Mutations in a minibinder against a carboxypeptidase regulatory-like domain-containing protein

The surface covered by the binder was a face of β-strands, together with adjoining loops and a short helical segment, on a carboxypeptidase regulatory-like domain-containing protein from Planctomycetota. The binder was a 64-residue miniprotein with two helices joined by a loop. All structures and outcomes described here were computed, and none was measured.

Target sequence: MSFKTYPTKVTITQKGQPLADASVTLHPLDPNGRGAQGKTDASGVAVMKSFGEGGAMAEGAMPGKYKVLVSKVLVPAGATATEGSDYDAAQSASADPYASAPKPLLPPKYNSWQQTPFECEVKESGPNEFTFDIPE

Starting binder sequence: SIKMMQATTIYLIDRTVTQIVDLFDRADANKGRFTDDEAREDMRLQRLLKELWIKEDKLIEADQ

In the starting model, the binder's first helix ran from a proline-rich patch of the target (Pro102, Pro104 and Pro108) across the strand residues Ser23, Gln37, Gly38 and Lys39. The binder's loop formed backbone hydrogen bonds with target Gly55 and Met57, and its second helix returned past target Phe51, Thr25 and Leu69 to reach Gln114. Each step was made on, and compared with, the parent sequence, meaning the best design up to that point.

Step 1, Asp14His, was inferior to the parent sequence by the score. Binder Asp14, in the first helix, had hydrogen-bonded to target Ser23 and Ser71 while resting against Val73. Histidine kept the Ser23 bond and the Val73 contact but did not bond to Ser71. A compact carboxylate probably suited this site, with its two hydroxyl groups and nearby target Lys39, better than a larger and mostly neutral ring.

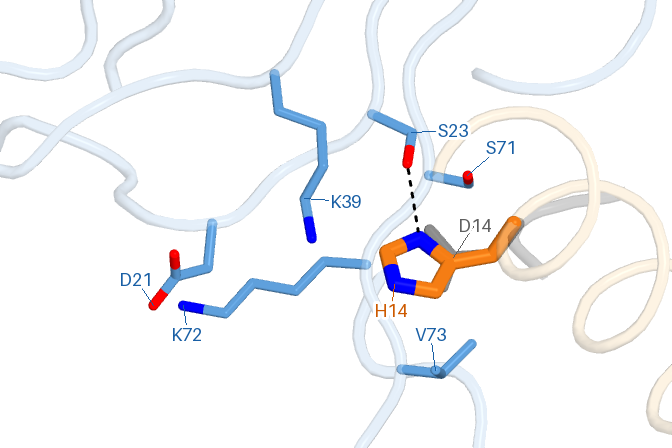
Asp14His near target Ser23, Lys39, Ser71 and Val73, with the old side chain in gray, the new one in orange and target residues in blue. The close-ups each come from a single predicted structure, whose polar contacts are dashed; the text goes by what most predictions agree on, which may be fewer bonds.

Step 2 combined Ala7Ile + Asp14Asn in the first helix and also scored as inferior. Isoleucine added target Pro102 to the Pro104 contact that alanine had made. Asparagine, like histidine, bonded to target Ser23 but not Ser71. Since asparagine is close to aspartate in shape, the result suggested a role for the charge, although an effect of Ile7 could not be excluded.

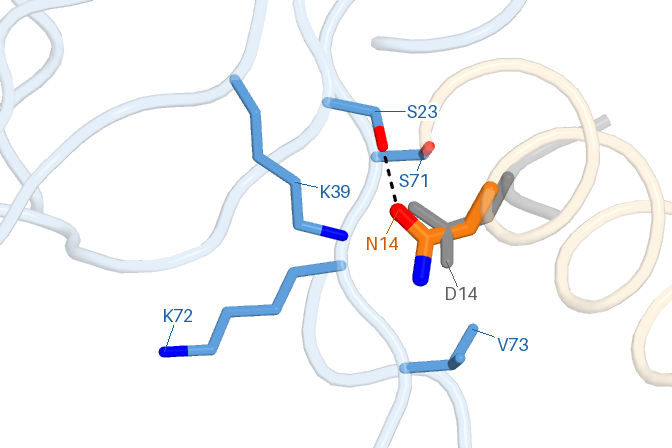
Asp14Asn beside target Ser23, Lys39, Ser71 and Val73.

In step 3, Asp57Glu left the score essentially unchanged and was not retained. Binder Asp57, late in the second helix, had lain against target Gln114. The longer glutamate hydrogen-bonded to Ser112, Gln114 and the backbone of Trp113, and packed against all three, while binder Trp53 lost contact with target His27. The extra hydrogen bonds thus brought no net benefit in this sequence.

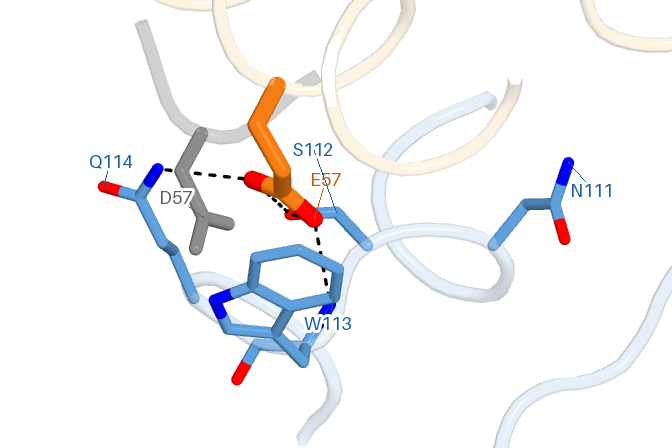
Asp57Glu with target Asn111, Ser112, Trp113 and Gln114.

Tyr11Leu + Ala27Asp, in step 4, scored level with the parent sequence, which stayed in place. In the first helix, tyrosine had touched only target Pro102, whereas leucine also met Val73, Lys103 and Pro104. In the binder's loop, aspartate only grazed target Met57, against which alanine had packed, and neighbouring binder Asp28 lost its salt bridge to target Lys49. A gain at one site may have offset a loss at the other.

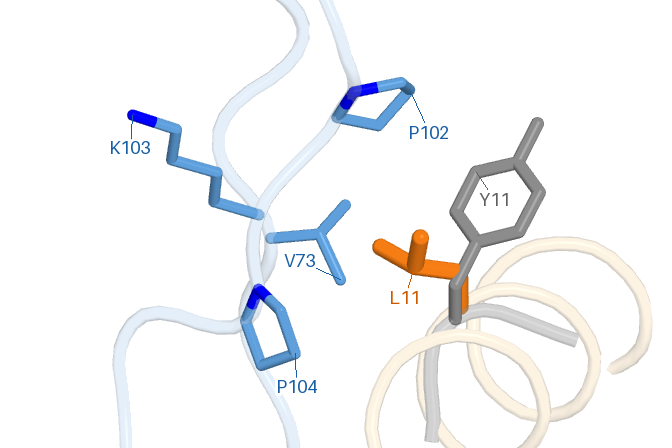
Tyr11Leu next to target Val73, Pro102, Lys103 and Pro104.

Step 5 introduced Asp14Leu + Asp42Glu and was far inferior by the score. Leucine removed the polar group that had bonded to target Ser23 and Ser71, and glutamate lengthened a second-helix side chain that had rested on target Phe51. The binder could not be placed reliably, so its new contacts were unknown. The earlier results at position 14 made the loss of aspartate the likelier cause, without proving it.

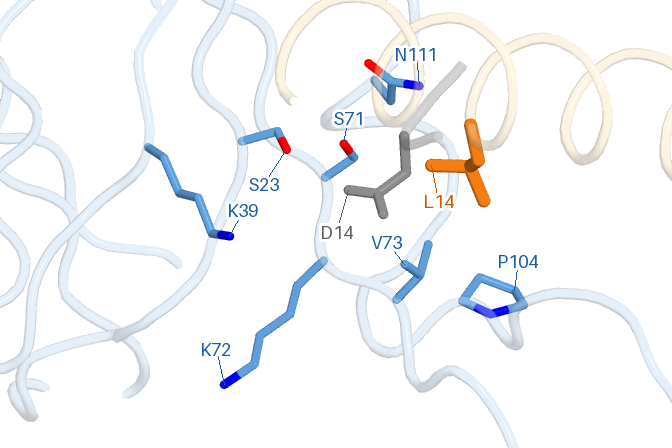
Asp14Leu and target Ser23, Lys39, Ser71 and Val73.

Step 6, Tyr11Val, was superior by the score and became the parent sequence. Where tyrosine had contacted target Pro102 alone, valine sat among Val73, Pro102 and Pro104, and binder Thr18 gained packing against target Lys39. A short, branched aliphatic side chain plausibly fitted this nonpolar patch better than a long aromatic one. Leucine had covered similar ground in step 4, but its own effect had not been isolated.

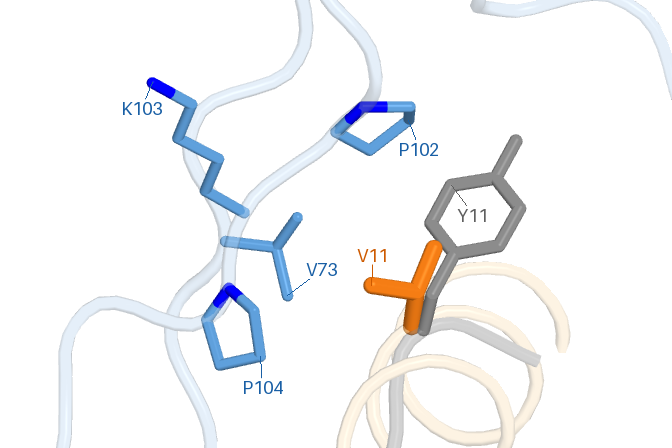
Tyr11Val with target Val73, Pro102, Lys103 and Pro104.

In step 7, Met43Tyr + Leu49Tyr in the second helix proved far inferior by the score. Met43 had packed against target Phe51, but its replacement found no stable partner. Leu49 had lain against target Gln37, whereas Tyr49 contacted Thr25 and hydrogen-bonded to it. Neither that bond nor a new salt bridge from binder Asp25 to target Lys49 rescued the design. One or both rigid rings may have fitted poorly where more flexible side chains had been.

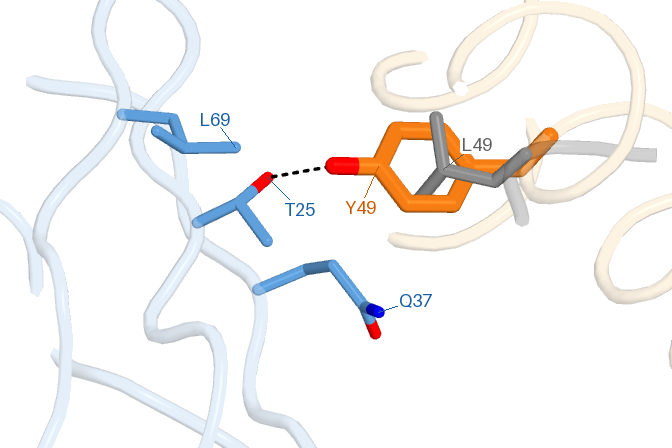
Leu49Tyr near target Thr25, Gln37 and Leu69.

Val21Gln, the single mutation of step 8, was far inferior to the parent sequence by the score. Binder Val21, in the first helix, had covered target Gln37, Gly38 and Lys39. Glutamine hydrogen-bonded to Gln37 and still touched Lys39, but left Gly38. The binder also moved, breaking the contacts of its Ala7 and Ile10 with target Pro104 and of its Val11 with target Val73. Glycine allows a helix to approach a strand closely, and a longer, polar side chain probably disturbed that fit.

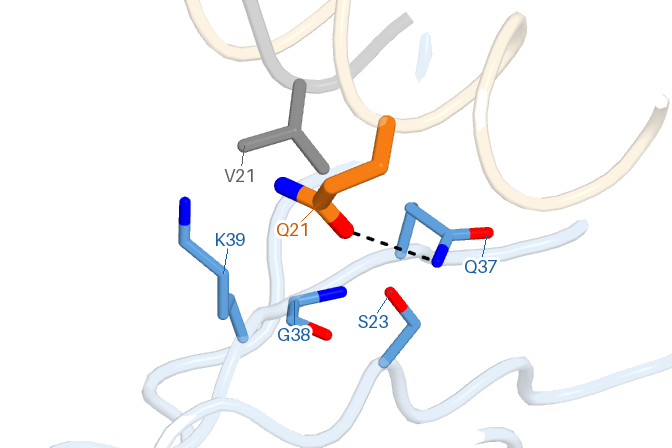
Val21Gln beside target Ser23, Gln37, Gly38 and Lys39.

Step 9 enlarged two first-helix residues through Val17Ile + Phe24Trp and scored as markedly inferior. Isoleucine kept valine's contacts with target Ser23 and Gln37. Tryptophan retained those of phenylalanine with target Lys49, Ser50 and Met57, and added Gln37 and Phe51. However, binder Ile20 and Val21 both lost contact with Gln37, suggesting that the added bulk displaced existing packing. The two mutations could not be assessed separately.

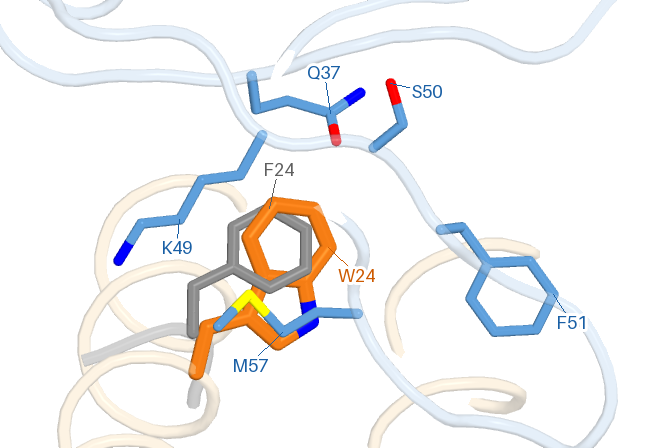
Phe24Trp among target Gln37, Lys49, Ser50, Phe51 and Met57.

In step 10, Ile13Leu made no appreciable difference to the score and was set aside. Both isomers only brushed target Asn111 from the first helix, consistent with a peripheral position. A hydrogen bond appeared between binder Glu61 and target Gln114 without evident benefit.

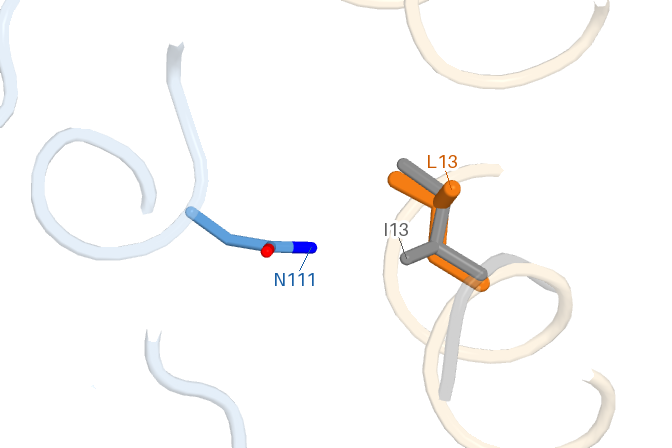
Ile13Leu and target Asn111.

Step 11, Val17Gln + Ala27Trp, was far inferior by the score. Binder Val17 had packed against target Ser23 and Gln37, whereas glutamine bonded to Asn111. Tryptophan in the loop extended alanine's contact with target Met57 to Lys49, Ala58 and Glu59. As in step 8, the binder shifted and the early part of its first helix left target Pro104 and Val73. The resemblance implicated the glutamine, although the tryptophan may also have contributed.

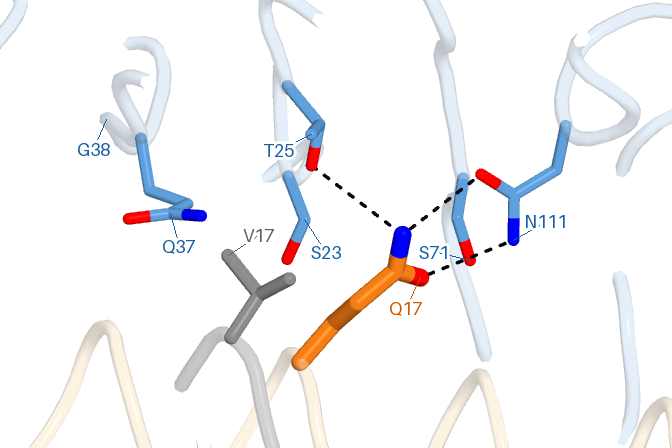
Val17Gln with target Ser23, Thr25, Gln37 and Asn111.

Glu56Leu + Asp57Glu, in step 12, was superior by the score, and both mutations were carried forward. In the second helix, Glu56 had scarcely reached target Asn111, but leucine packed against it. Glu57 exchanged aspartate's contacts with target Gln114 for packing and hydrogen bonds at Ser112 and Trp113, the latter bond being to the backbone. Binder Ile60 also met target Pro108, and binder Asp25 formed a salt bridge with target Lys49. Because Asp57Glu alone had been neutral in an earlier parent sequence, the gain probably depended on leucine or on the combination.

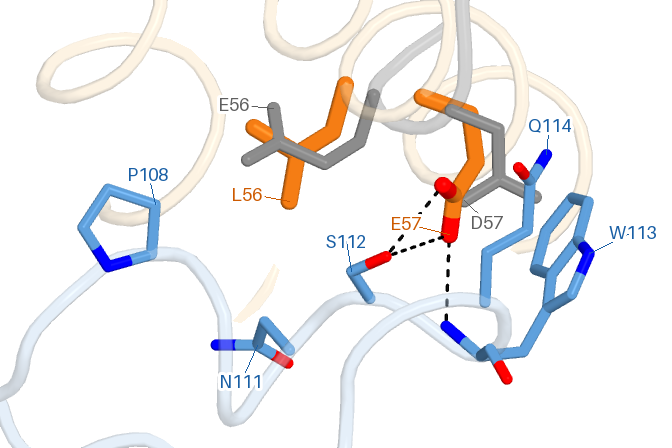
Glu56Leu + Asp57Glu near target Pro108, Asn111, Ser112, Trp113 and Gln114.

Step 13, Ala7Lys + Val11Ser, was comparable to the parent sequence by the score and was not kept. Lysine preserved alanine's contact with target Pro104. Serine made only faint contact with target Val73, Pro102 and Pro104, where valine had packed closely. The contacts did not explain why this loss carried no net cost, and the result cautioned against treating nonpolar packing at position 11 as essential.

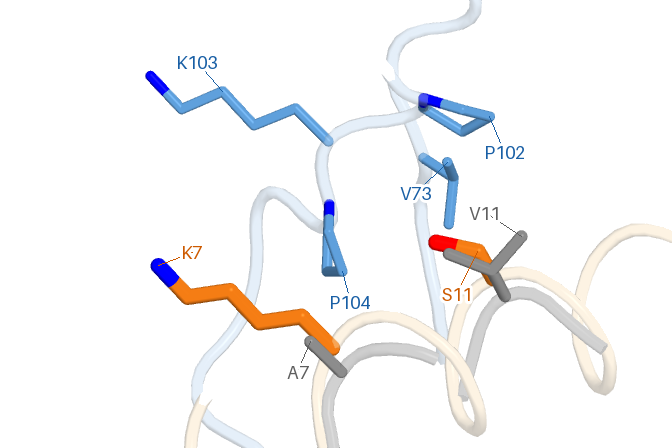
Ala7Lys + Val11Ser beside target Val73, Pro102, Lys103 and Pro104.

With Phe34Tyr + Leu56Gln in step 14, the score was again about the same, and the parent sequence stood. In the binder's loop, tyrosine kept phenylalanine's contacts with target Phe51, Gly55 and Met57, though not Ala56. Glutamine only skimmed target Pro108 and Asn111. Either aromatic ring therefore appeared acceptable at position 34, and leucine's packing against Asn111 seemed dispensable in this combination.

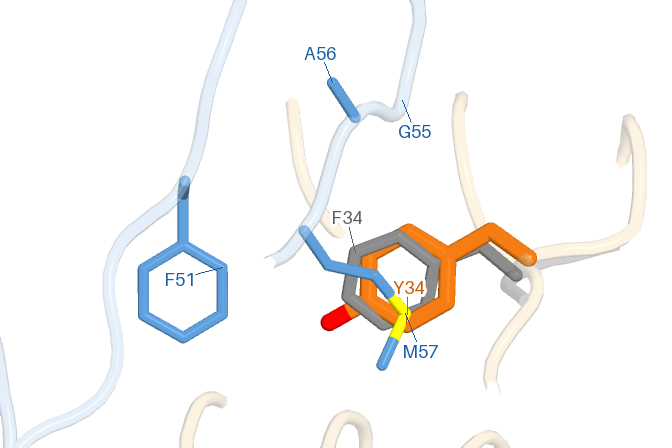
Phe34Tyr with target Phe51, Gly55, Ala56 and Met57.

Step 15 paired Val11Trp + Val21Leu and was inferior by the score. Tryptophan touched target Val73 and Pro102 but gave up Lys103 and Pro104, recalling the limited coverage of the original tyrosine. Leucine met target Gln37, Gly38 and Lys39 as valine had, while binder Ile20 moved from Gln37 to Phe51. Excess bulk at either position was a plausible cause.

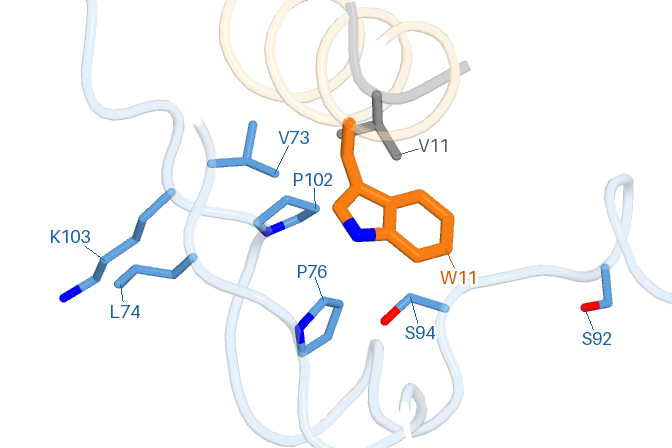
Val11Trp near target Val73, Leu74, Pro76, Pro102 and Lys103.

In step 16, Gly32Asn + Trp53Tyr scored as superior, and both mutations entered the parent sequence. Asn32, in the binder's loop, preserved glycine's backbone hydrogen bond with target Met57. In the second helix, tyrosine lost tryptophan's contact with target His27, kept Thr25 and Leu69, and added a hydrogen bond to Thr25. A phenol may suit adjacent hydroxyl and aliphatic side chains, but neither mutation was tested alone. Binder Asp14 lost its bond to target Ser71, so that bond was evidently not required for a favorable result.

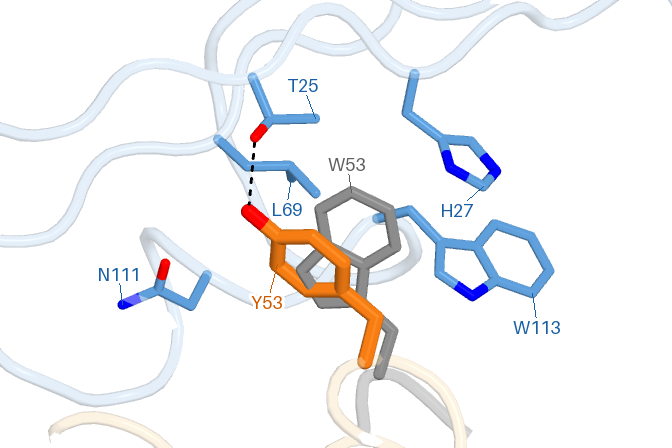
Trp53Tyr beside target Thr25, His27 and Leu69.

Ile20Val + Asp42Leu, in step 17, was on a par with the parent sequence by the score and was not adopted. In the first helix, valine contacted target Gln37 where isoleucine had met Phe51. Leucine lay against Phe51 just as aspartate had. Although the bond from binder Asp14 to target Ser71 and the salt bridge from binder Asp28 to target Lys49 returned, they brought no net advantage.

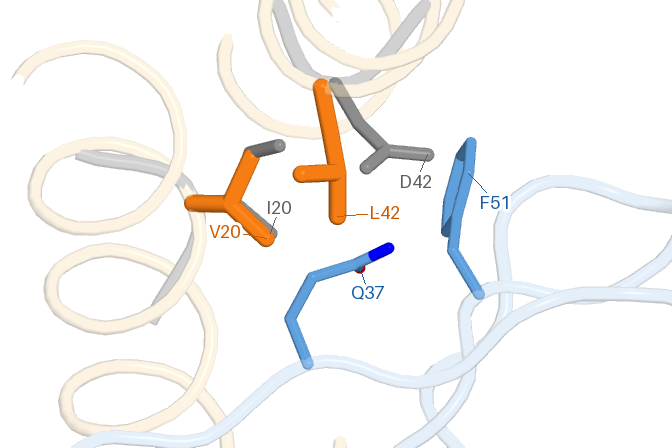
Ile20Val + Asp42Leu with target Gln37 and Phe51.

Step 18, Val17Trp, was inferior by the score and was discarded. Valine had rested on target Ser23 and Gln37, whereas tryptophan left Ser23 and spread over Thr25, Gln37 and Phe51. The hydrogen bonds from binder Asp14 to target Ser23 and from binder Thr18 to target Lys39 disappeared, as did the contact of binder Val11 with target Val73. The large ring apparently gained its contacts at the expense of its neighbours along the helix.

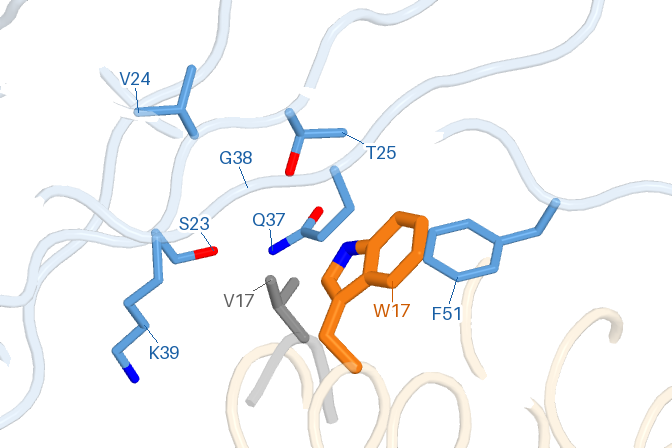
Val17Trp among target Ser23, Thr25, Gln37, Lys39 and Phe51.

The best design overall was that of step 16, which carried Tyr11Val + Gly32Asn + Trp53Tyr + Glu56Leu + Asp57Glu. It was far superior to the starting design by the score, and its interface was predicted with confidence.

Final binder sequence: SIKMMQATTIVLIDRTVTQIVDLFDRADANKNRFTDDEAREDMRLQRLLKELYIKLEKLIEADQ

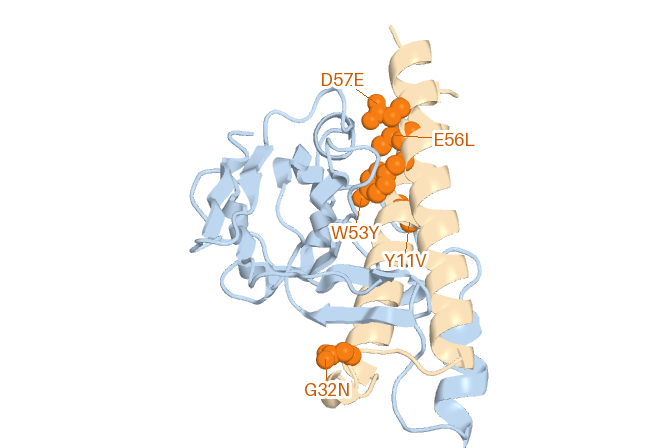
The whole final complex, with the target in pale blue, the binder in pale orange and side chains that differ from the start as orange spheres.

Taken together, the predictions favored a first helix lying close against the target's strands, with aspartate at binder position 14 and small nonpolar side chains at 17 and 21. In the final model, Asp14 hydrogen-bonded to target Ser23 and formed a salt bridge with Lys39, which binder Thr18 also engaged. Binder Val17 and Val21 covered target Ser23 and the stretch from Gln37 to Lys39. Every design that replaced Asp14, Val17 or Val21 was inferior. At the target's proline-rich patch, binder position 11 favored a compact residue over a large aromatic one, with valine preferred to tyrosine and serine tolerated alongside Lys7.

Around this centre, the favored designs kept aromatic rings at binder positions 24 and 34 against target Phe51 and Met57, together with the loop's backbone bonds to target Gly55 and Met57. In the second helix, the predictions favored Tyr53 against target Thr25 and Leu69, and Leu56 with Glu57 along target Asn111 to Trp113, although these gains came only from paired mutations. They argued against glutamine or added bulk at binder positions 17 and 21 and, with less certain attribution, against tryptophan at 24 and tyrosines at 43 and 49. Additional contacts were a poor guide to predicted binding when they unsettled the fit of the first helix.